A glutamate near the end of a helix is the most distinctive residue of this site on the adenylate cyclase from Thermincola. Its side chain and its backbone both accept hydrogen bonds from the starting binder, a nanobody of 118 residues.

The target sequence, which may be a single domain of the enzyme, is: MRIITSNQDVYKLALYLYELLMNQGLTKAAGMLEEVIEACWATSTEALQNHGQAFAYILQNHAEQLPETVKTAVEEAVKFIDELLNK

The starting nanobody is: QVQLVETGGGLVQAGGSLRLSCATSGFEFIFYKAGWYRQAPGKERELVASISILGRTKYADSVKGRFTISRDNAKNTISLEMNSLKPDDTAVYYCNIKNAPTGESENWGQGTQVTVSS

Co-folded model of the target and the binder:
Amino acid sequence: MRIITSNQDVYKLALYLYELLMNQGLTKAAGMLEEVIEACWATSTEALQNHGQAFAYILQNHAEQLPETVKTAVEEAVKFIDELLNK
Amino acid sequence: QVQLVETGGGLVQAGGSLRLSCATSGFEFIFYKAGWYRQAPGKERELVASISILGRTKYADSVKGRFTISRDNAKNTISLEMNSLKPDDTAVYYCNIKNAPTGESENWGQGTQVTVSS
Repeated sequence: MRIITSNQDVYKLALYLYELLMNQGLTKAAGMLEEVIEACWATSTEALQNHGQAFAYILQNHAEQLPETVKTAVEEAVKFIDELLNK
Repeated sequence: QVQLVETGGGLVQAGGSLRLSCATSGFEFIFYKAGWYRQAPGKERELVASISILGRTKYADSVKGRFTISRDNAKNTISLEMNSLKPDDTAVYYCNIKNAPTGESENWGQGTQVTVSS
């Protein structure tokens, strides 16, 4: 079963990931994600692009600090966003 | 189908306290910024307090230190705890939500009257 199937799933993952990063003391990564979460985006495309960029950063720099299920969800979110935006 | 229902207004003596509540339904509340605004007779509607998606708060200078905004995402509610009330706080209070990802779903409640007597 896929974890990420809608834009709402992306946004919900971002909220969860923010709390996880803060609890682990990864404040730079959490801060980047906070800016993405709290911004007012002009379009869903902009929102998704910026969420994807933050998620990619987290995977690139902090993947080993994520529970495996969370890492999988973030990878699925990036894939979902790429597929949606490259159509 | 989006609904915002304010409760908790009323008449209170200066120095007293009130707690306003805004019950929300018909949308996914966790993705919205929220706020309380007020409008006194003959004045423009003004922001009193706001709370972001992650719970960051902002307050008008006139209420800072006396009012506290909060949100309960499990209950889909926004609250305003008002302490040390002054006659100048007399107004109709409105709750408001805004869609944070795109900004397209701004909605207002009907308002609740707060009257502070001296």

Residues are numbered sequentially along each chain, without an antibody numbering scheme. All structures and binding outcomes are model predictions, and experiments might show something different.

The glutamate is target Glu38. Its hydrogen-bond partners are the binder's Ser52, the backbone of Ile53 and Leu54, and Lys33, which reaches its backbone. Nearby in CDR2, Arg56 forms a salt bridge with target Glu34. In CDR1, Ile30 and Phe31 cover a helical surface made of target Gln8, Tyr11, Lys12 and Leu15, while Pro101 of CDR3 bonds backbone to backbone with target Trp41. Each candidate is compared with the parent sequence, the best design up to that point.

## Candidate 1: L54D

The binder carrying L54D is predicted to underperform the parent sequence. In the parent, Leu54 of CDR2 lies against target Tyr18, Glu34, Ile37 and Glu38, whereas the candidate cannot be placed reliably. Aspartate probably suits this spot poorly, since it replaces a nonpolar surface with a negative charge beside the glutamates.

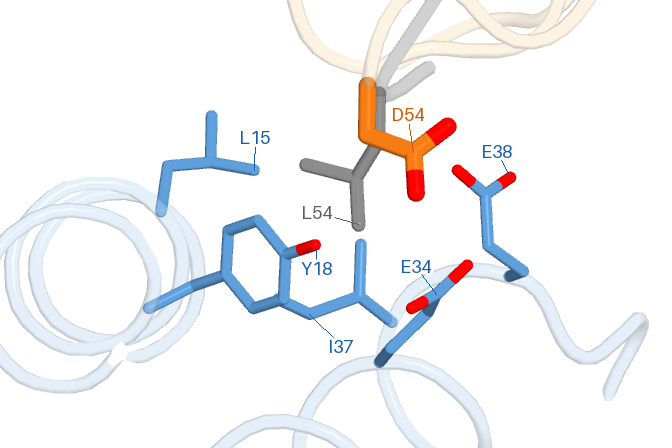
L54D is overlaid on the parent's pose near target Tyr18, Glu34, Ile37 and Glu38, with the old side chain gray, the new one orange and target residues blue. Dashes in these pictures mark polar contacts in a single prediction; some don't hold up in repeat predictions, and the text doesn't count them.

## Candidate 2: L54I and A100P

Scoring of L54I with A100P places predicted binding far above that of the parent sequence. Ile54 keeps Tyr18, Glu34 and the backbone bond to Glu38 but loses the leucine's packing against Ile37 and Glu38. In CDR3, Ala100 only grazes target Ala39, Cys40 and Trp41, and Pro100 has no lasting contact. Elsewhere, binder Phe31 gains Leu15, while Lys33 and Ile53 settle against Glu38. Proline may stiffen the loop, although neither change can be credited alone. Both are carried forward.

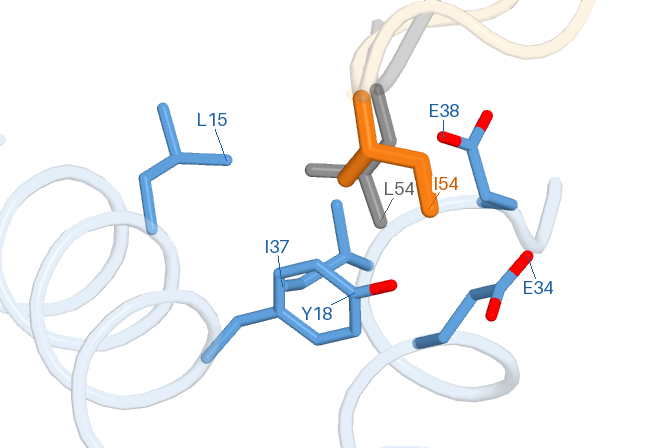
L54I is shown with target Leu15, Tyr18, Glu34, Ile37 and Glu38.

## Candidate 3: I53T and P101M

Owing to I53T and P101M together, the modelled complex weakens greatly. In the parent, Ile53 rests on target Ile37 and Glu38, and Pro101 now only brushes Trp41 and Ala47. The candidate has no dependable binding geometry. Threonine makes a nonpolar contact smaller and more polar, while methionine removes proline's restraint on the backbone, and either could be responsible.

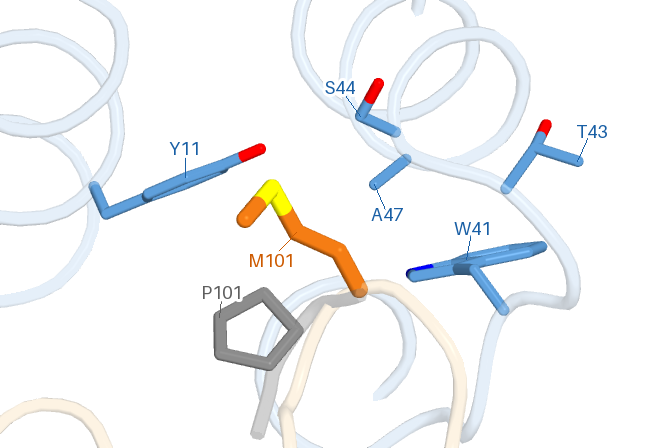
P101M is shown with target Tyr11, Trp41, Thr43, Ser44 and Ala47.

## Candidate 4: S52D and P101L

With S52D and P101L, the binder is expected to fall far short of the parent sequence. Ser52 of CDR2 hydrogen-bonds to target Glu38, but an ionized aspartate cannot donate that bond and would repel the glutamate. Leucine also removes the proline ring beside Trp41. No clear pose emerges to separate these effects.

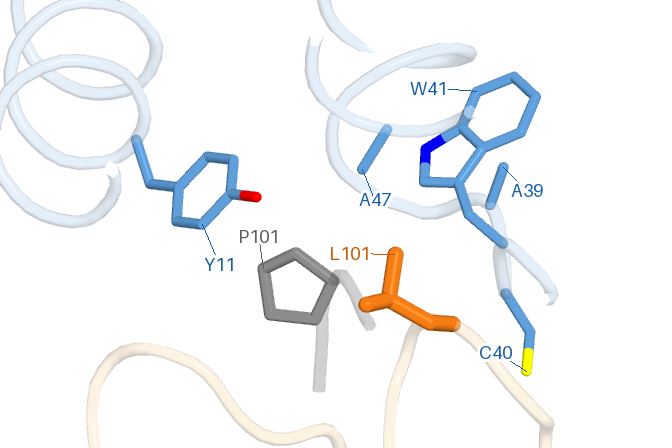
P101L is overlaid on the parent's pose near target Tyr11, Cys40, Trp41 and Ala47.

## Candidate 5: R56Y

R56Y scores far below the parent sequence in predicted binding. Arg56 lies along target Glu34 and pairs with its charge, whereas the tyrosine variant finds no well-defined position. As this is the only change, the result suggests that a neutral aromatic ring is a poor substitute for a flexible cation here.

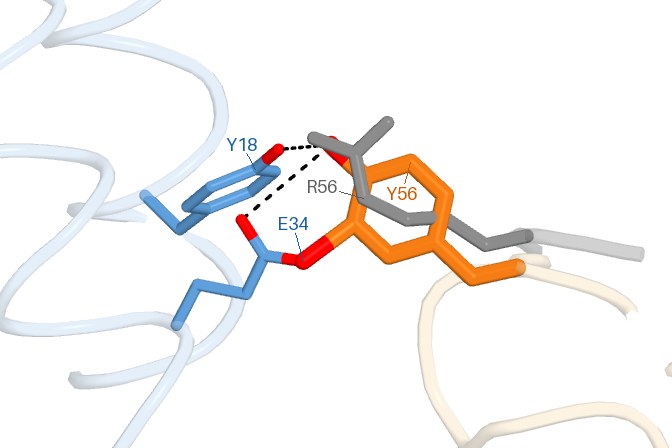
R56Y is shown with target Tyr18 and Glu34.

## Candidate 6: I54L and N99D

Under I54L and N99D, the computed complex weakens sharply. Leu54 recovers its packing against target Ile37 and Glu38, and CDR3 position 99 has no stable contact before or after. Binder Arg56, Pro101 and Thr102 gain Glu38, Ala47 and Thr43, respectively. However, Phe31 loses Tyr11, and Lys33 loses both its packing and its hydrogen bond at Glu38. These CDR1 losses may outweigh the gains.

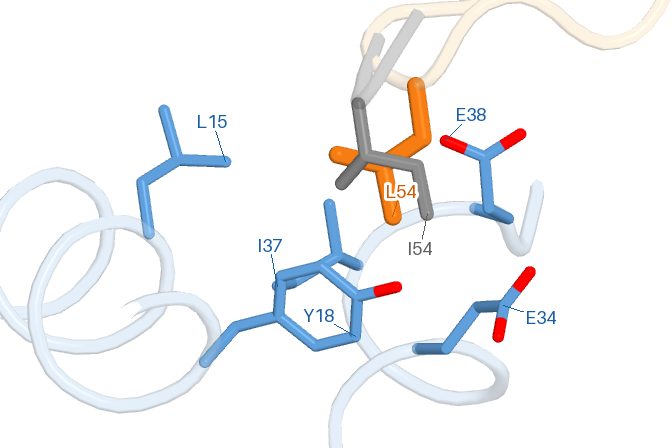
I54L is shown with target Leu15, Tyr18, Glu34, Ile37 and Glu38.

## Candidate 7: A34M and P101F

The binder carrying A34M and P101F is predicted to perform much worse than the parent sequence, and its placement is uncertain. Binder Ala34, in CDR1, has no regular contact with the target, so methionine would probably act through the nanobody's own packing. Phenylalanine at 101 may crowd the loop around target Trp41.

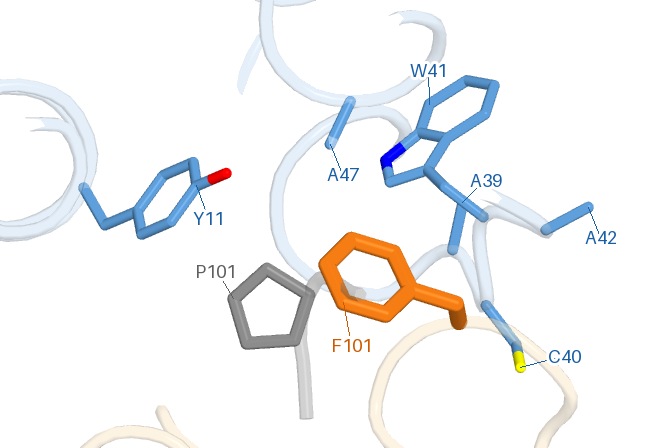
P101F is overlaid on the parent's pose near target Tyr11, Cys40, Trp41, Ala42 and Ala47.

## Candidate 8: I30F and N99K

Scoring of I30F with N99K puts expected binding far below that of the parent sequence. In the parent, Ile30 just reaches target Leu15 and Asn99 makes no persistent contact. The candidate adds bulk to CDR1 and positive charge to CDR3, and yields no trustworthy pose. The parent's sparse contacts at these positions do not explain the loss.

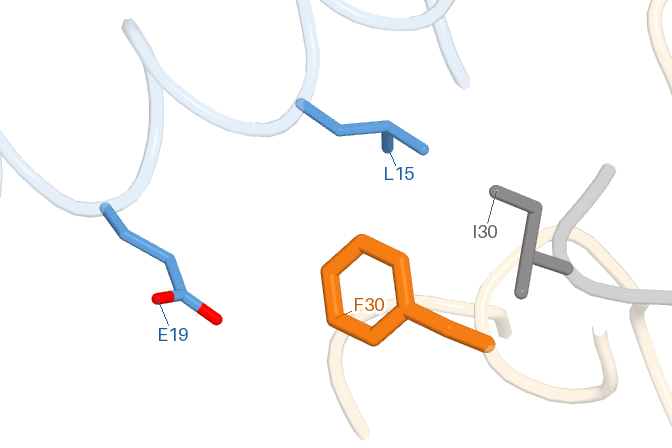
I30F is shown with target Leu15 and Glu19.

## Candidate 9: I53V

Owing to I53V, the predicted complex becomes much weaker. Ile53 sits against target Ile37 and Glu38 and bonds to the latter through its backbone, while the valine variant has no reliable pose. Valine retains the branching and nonpolar character but is one carbon shorter, so this position appears to need isoleucine's full reach.

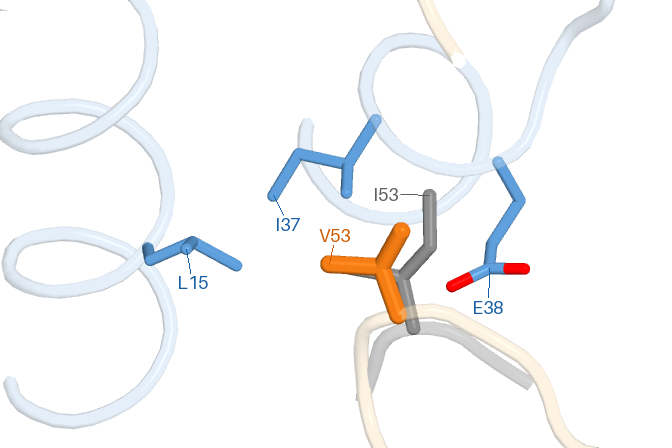
I53V is shown with target Leu15, Ile37 and Glu38.

## Candidate 10: N99F and P101E

With N99F and P101E, the binder is computed to trail the parent sequence by a wide margin. Neither original residue makes firm contact in the parent, and the candidate's pose is unresolved. A bulky ring at 99 and a flexible acid in place of proline could each reshape CDR3 beside target Trp41.

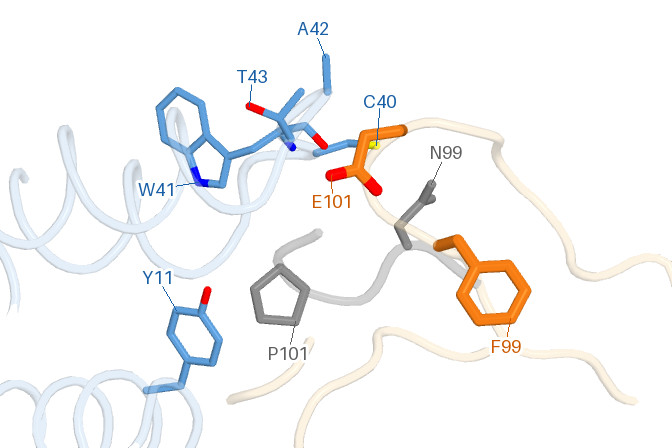
N99F and P101E are overlaid on the parent's pose near target Tyr11, Cys40, Trp41, Ala42 and Thr43.

## Candidate 11: R56N and G103F

The pair R56N and G103F scores below the parent sequence in predicted binding. Asn56 still hydrogen-bonds to target Glu34, but the arginine's salt bridge and packing are gone. In CDR3, Gly103 skims target Cys40, and Phe103 finds no consistent partner. The lost charge pairing is a plausible cause, in line with R56Y, though the phenylalanine may contribute.

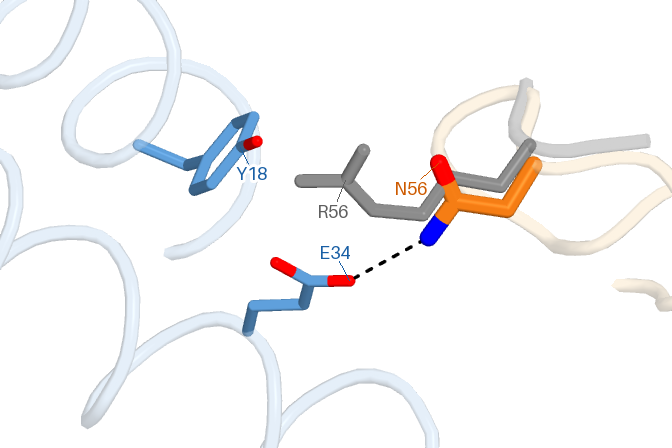
R56N is shown with target Tyr18 and Glu34.

## Candidate 12: E28D and I54S

Under E28D and I54S, the modelled complex weakens markedly and has no settled geometry. Glu28 of CDR1 lies at the fringe of target Gln8 and Lys12, and aspartate shortens its reach. Serine removes most of the nonpolar surface that Ile54 presents to Tyr18 and Glu34, which seems the likelier cost, although the changes are not separated.

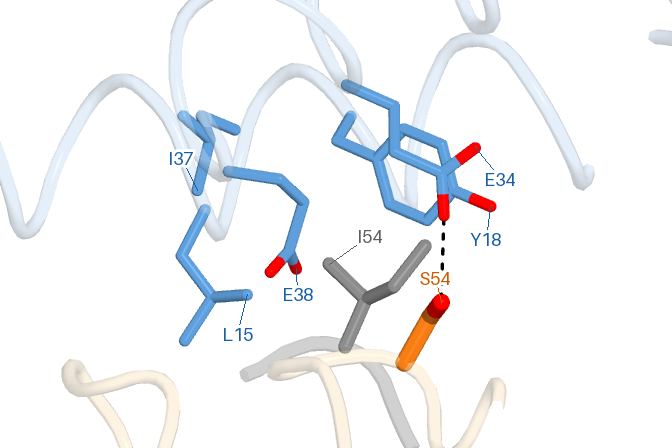
I54S is shown with target Leu15, Tyr18, Glu34, Ile37 and Glu38.

## Candidate 13: I54T and P101F

The binder carrying I54T and P101F is predicted to bind far less well than the parent sequence, with no credible pose. Threonine keeps isoleucine's branching but brings a hydroxyl to the nonpolar contact with target Tyr18. Phenylalanine again displaces the proline near Trp41, so the loss cannot be assigned to position 54 alone.

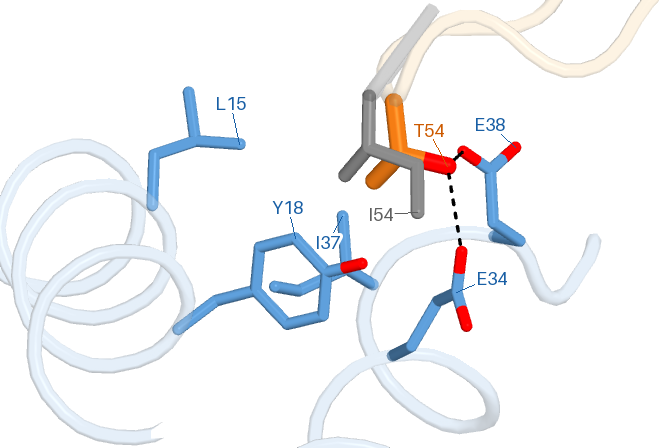
I54T is shown with target Leu15, Tyr18, Glu34, Ile37 and Glu38.

## Candidate 14: F31L

Scoring of F31L places predicted binding above that of the parent sequence. Leu31 keeps the phenylalanine's contacts with target Gln8, Tyr11 and Lys12 but gives up Leu15. Binder Ile53 gains Leu15 and ceases to press on Glu38, while Ile54 gains Glu38 and Glu28 gains Lys12. The smaller side chain may let CDR1 and CDR2 seat more comfortably on the helices. F31L is carried forward.

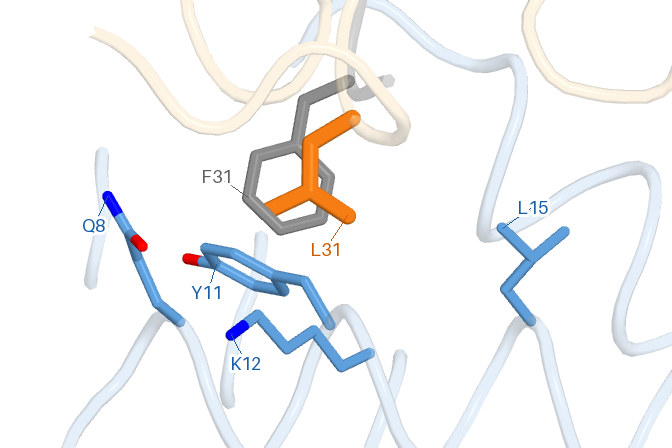
F31L is shown with target Gln8, Tyr11, Lys12 and Leu15.

## Candidate 15: I53H and G103W

Owing to I53H and G103W together, the computed complex weakens greatly. His53 retains target Leu15 and Ile37, adds packing against Glu38 and bonds to the backbone of Ile37. Trp103, unlike the glycine, lies against Cys40 and bonds to the backbone of Ala39, and Pro101 gains Ala47. However, the backbone bonds from binder positions 53 and 54 to Glu38 disappear, as does the contact of Ile30 with Leu15. The new interactions apparently cannot compensate.

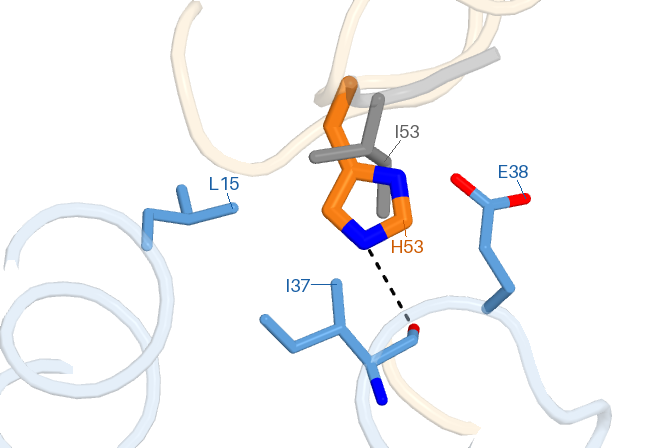
I53H is shown with target Leu15, Ile37 and Glu38.

## Candidate 16: I54L and N99D

With I54L and N99D, the binder is predicted to far outperform the parent sequence. Leu54 adds target Ile37 to the isoleucine's contacts, Asp99 still has no steady partner, and Pro101 gains Ser44 and Ala47. The same pair does badly in candidate 6, which differs only in having Phe31. This time the CDR1 contacts survive, suggesting that Leu31 accommodates an arrangement that the larger ring does not. Both changes are carried forward, with their separate contributions unknown.

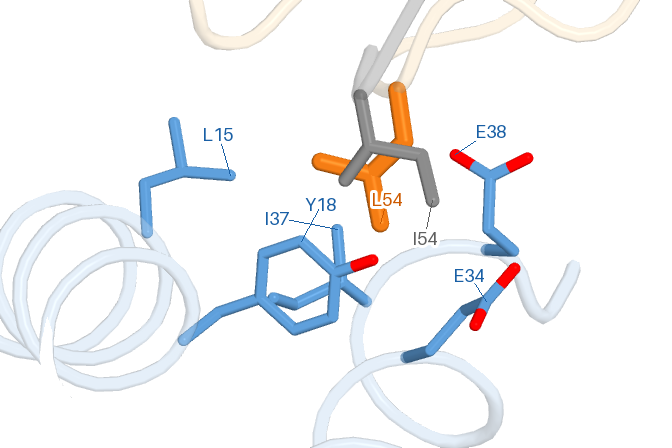
I54L is shown in the Leu31 background with target Leu15, Tyr18, Glu34, Ile37 and Glu38.

## Candidate 17: K33Y and I53F

The pair K33Y and I53F scores far below the parent sequence in predicted binding and cannot be positioned with confidence. Lys33 lies loosely beside target Glu38, Ala39 and Cys40, and Ile53 fits against Leu15 and Ile37. Aromatic rings may crowd both places, and tyrosine also removes a positive charge near the glutamate.

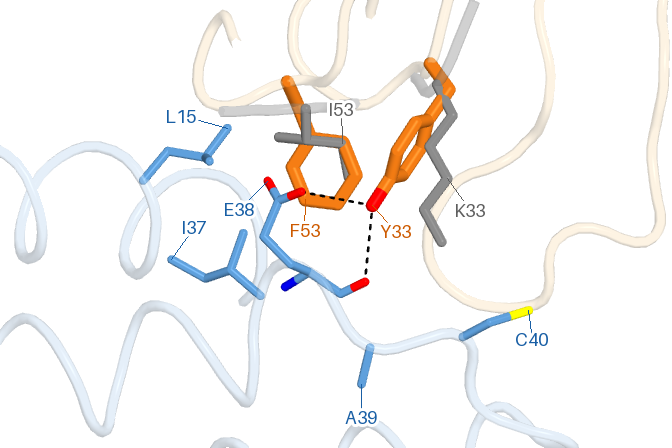
K33Y and I53F are shown with target Leu15, Ile37, Glu38, Ala39 and Cys40.

## Candidate 18: L31F and I53L

Under L31F and I53L, the modelled complex weakens severely and lacks a defined pose. Phenylalanine returns to the surface of target Gln8, Tyr11 and Lys12, while leucine shifts the branch point of the side chain facing Leu15 and Ile37. Candidate 6 already shows Phe31 faring poorly in this background, so the loss says little about I53L itself.

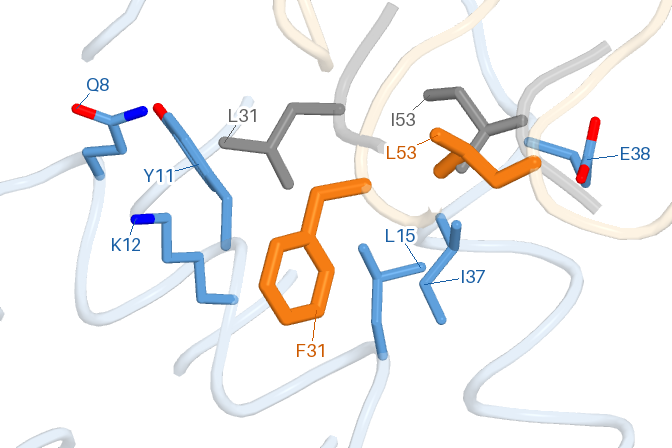
L31F and I53L are shown with target Gln8, Tyr11, Lys12, Leu15, Ile37 and Glu38.

## What the target asks of a binder

The best design is candidate 16, which has a confidently modelled interface and is predicted to bind far better than the starting nanobody. It differs from the start by F31L, N99D and A100P, with position 54 back at leucine.

Its sequence is: QVQLVETGGGLVQAGGSLRLSCATSGFEFILYKAGWYRQAPGKERELVASISILGRTKYADSVKGRFTISRDNAKNTISLEMNSLKPDDTAVYYCNIKDPPTGESENWGQGTQVTVSS

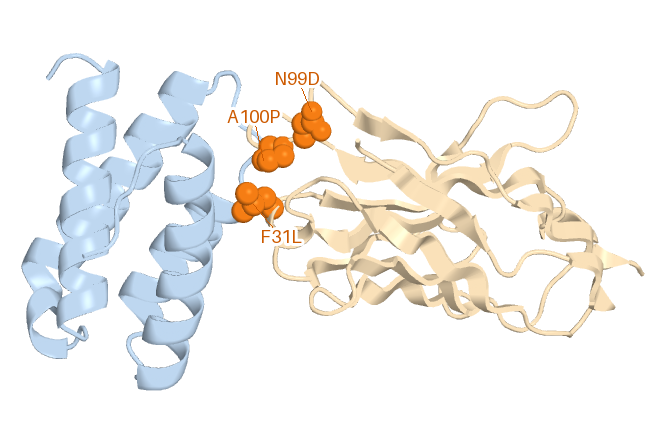
The final complex is shown with the target pale blue, the binder pale orange and the side chains that differ from the start as orange spheres.

The predictions favor a CDR2 built around target Glu38, with hydrogen bonds from the binder's Ser52 and from the backbone at 53 and 54. Position 53 prefers isoleucine against Leu15 and Ile37, and even valine falls short. Position 54 suits a large aliphatic residue against Tyr18, with leucine or isoleucine preferred according to the rest of the sequence. Position 56 favors arginine, which in the final design forms salt bridges with both Glu34 and Glu38.

In CDR1, the models favor leucine over phenylalanine at 31, against target Gln8, Tyr11 and Lys12, with Ile30 on Leu15 and Glu28 beside Lys12. In CDR3, Pro101 meets Tyr11, Ser44 and Ala47 and bonds to the backbone of Trp41, while Thr102 rests against Trp41 and Thr43. Every candidate replacing Pro101 fares poorly, though each also carries another change. Asp99 and Pro100 have no steady contacts, so any benefit from them is probably indirect.

The predictions argue against acidic residues facing the target's glutamates, small or polar side chains at 53 and 54, and added aromatic bulk in the loops. They also disfavor gaining peripheral contacts at the expense of the backbone hydrogen bonds to Glu38.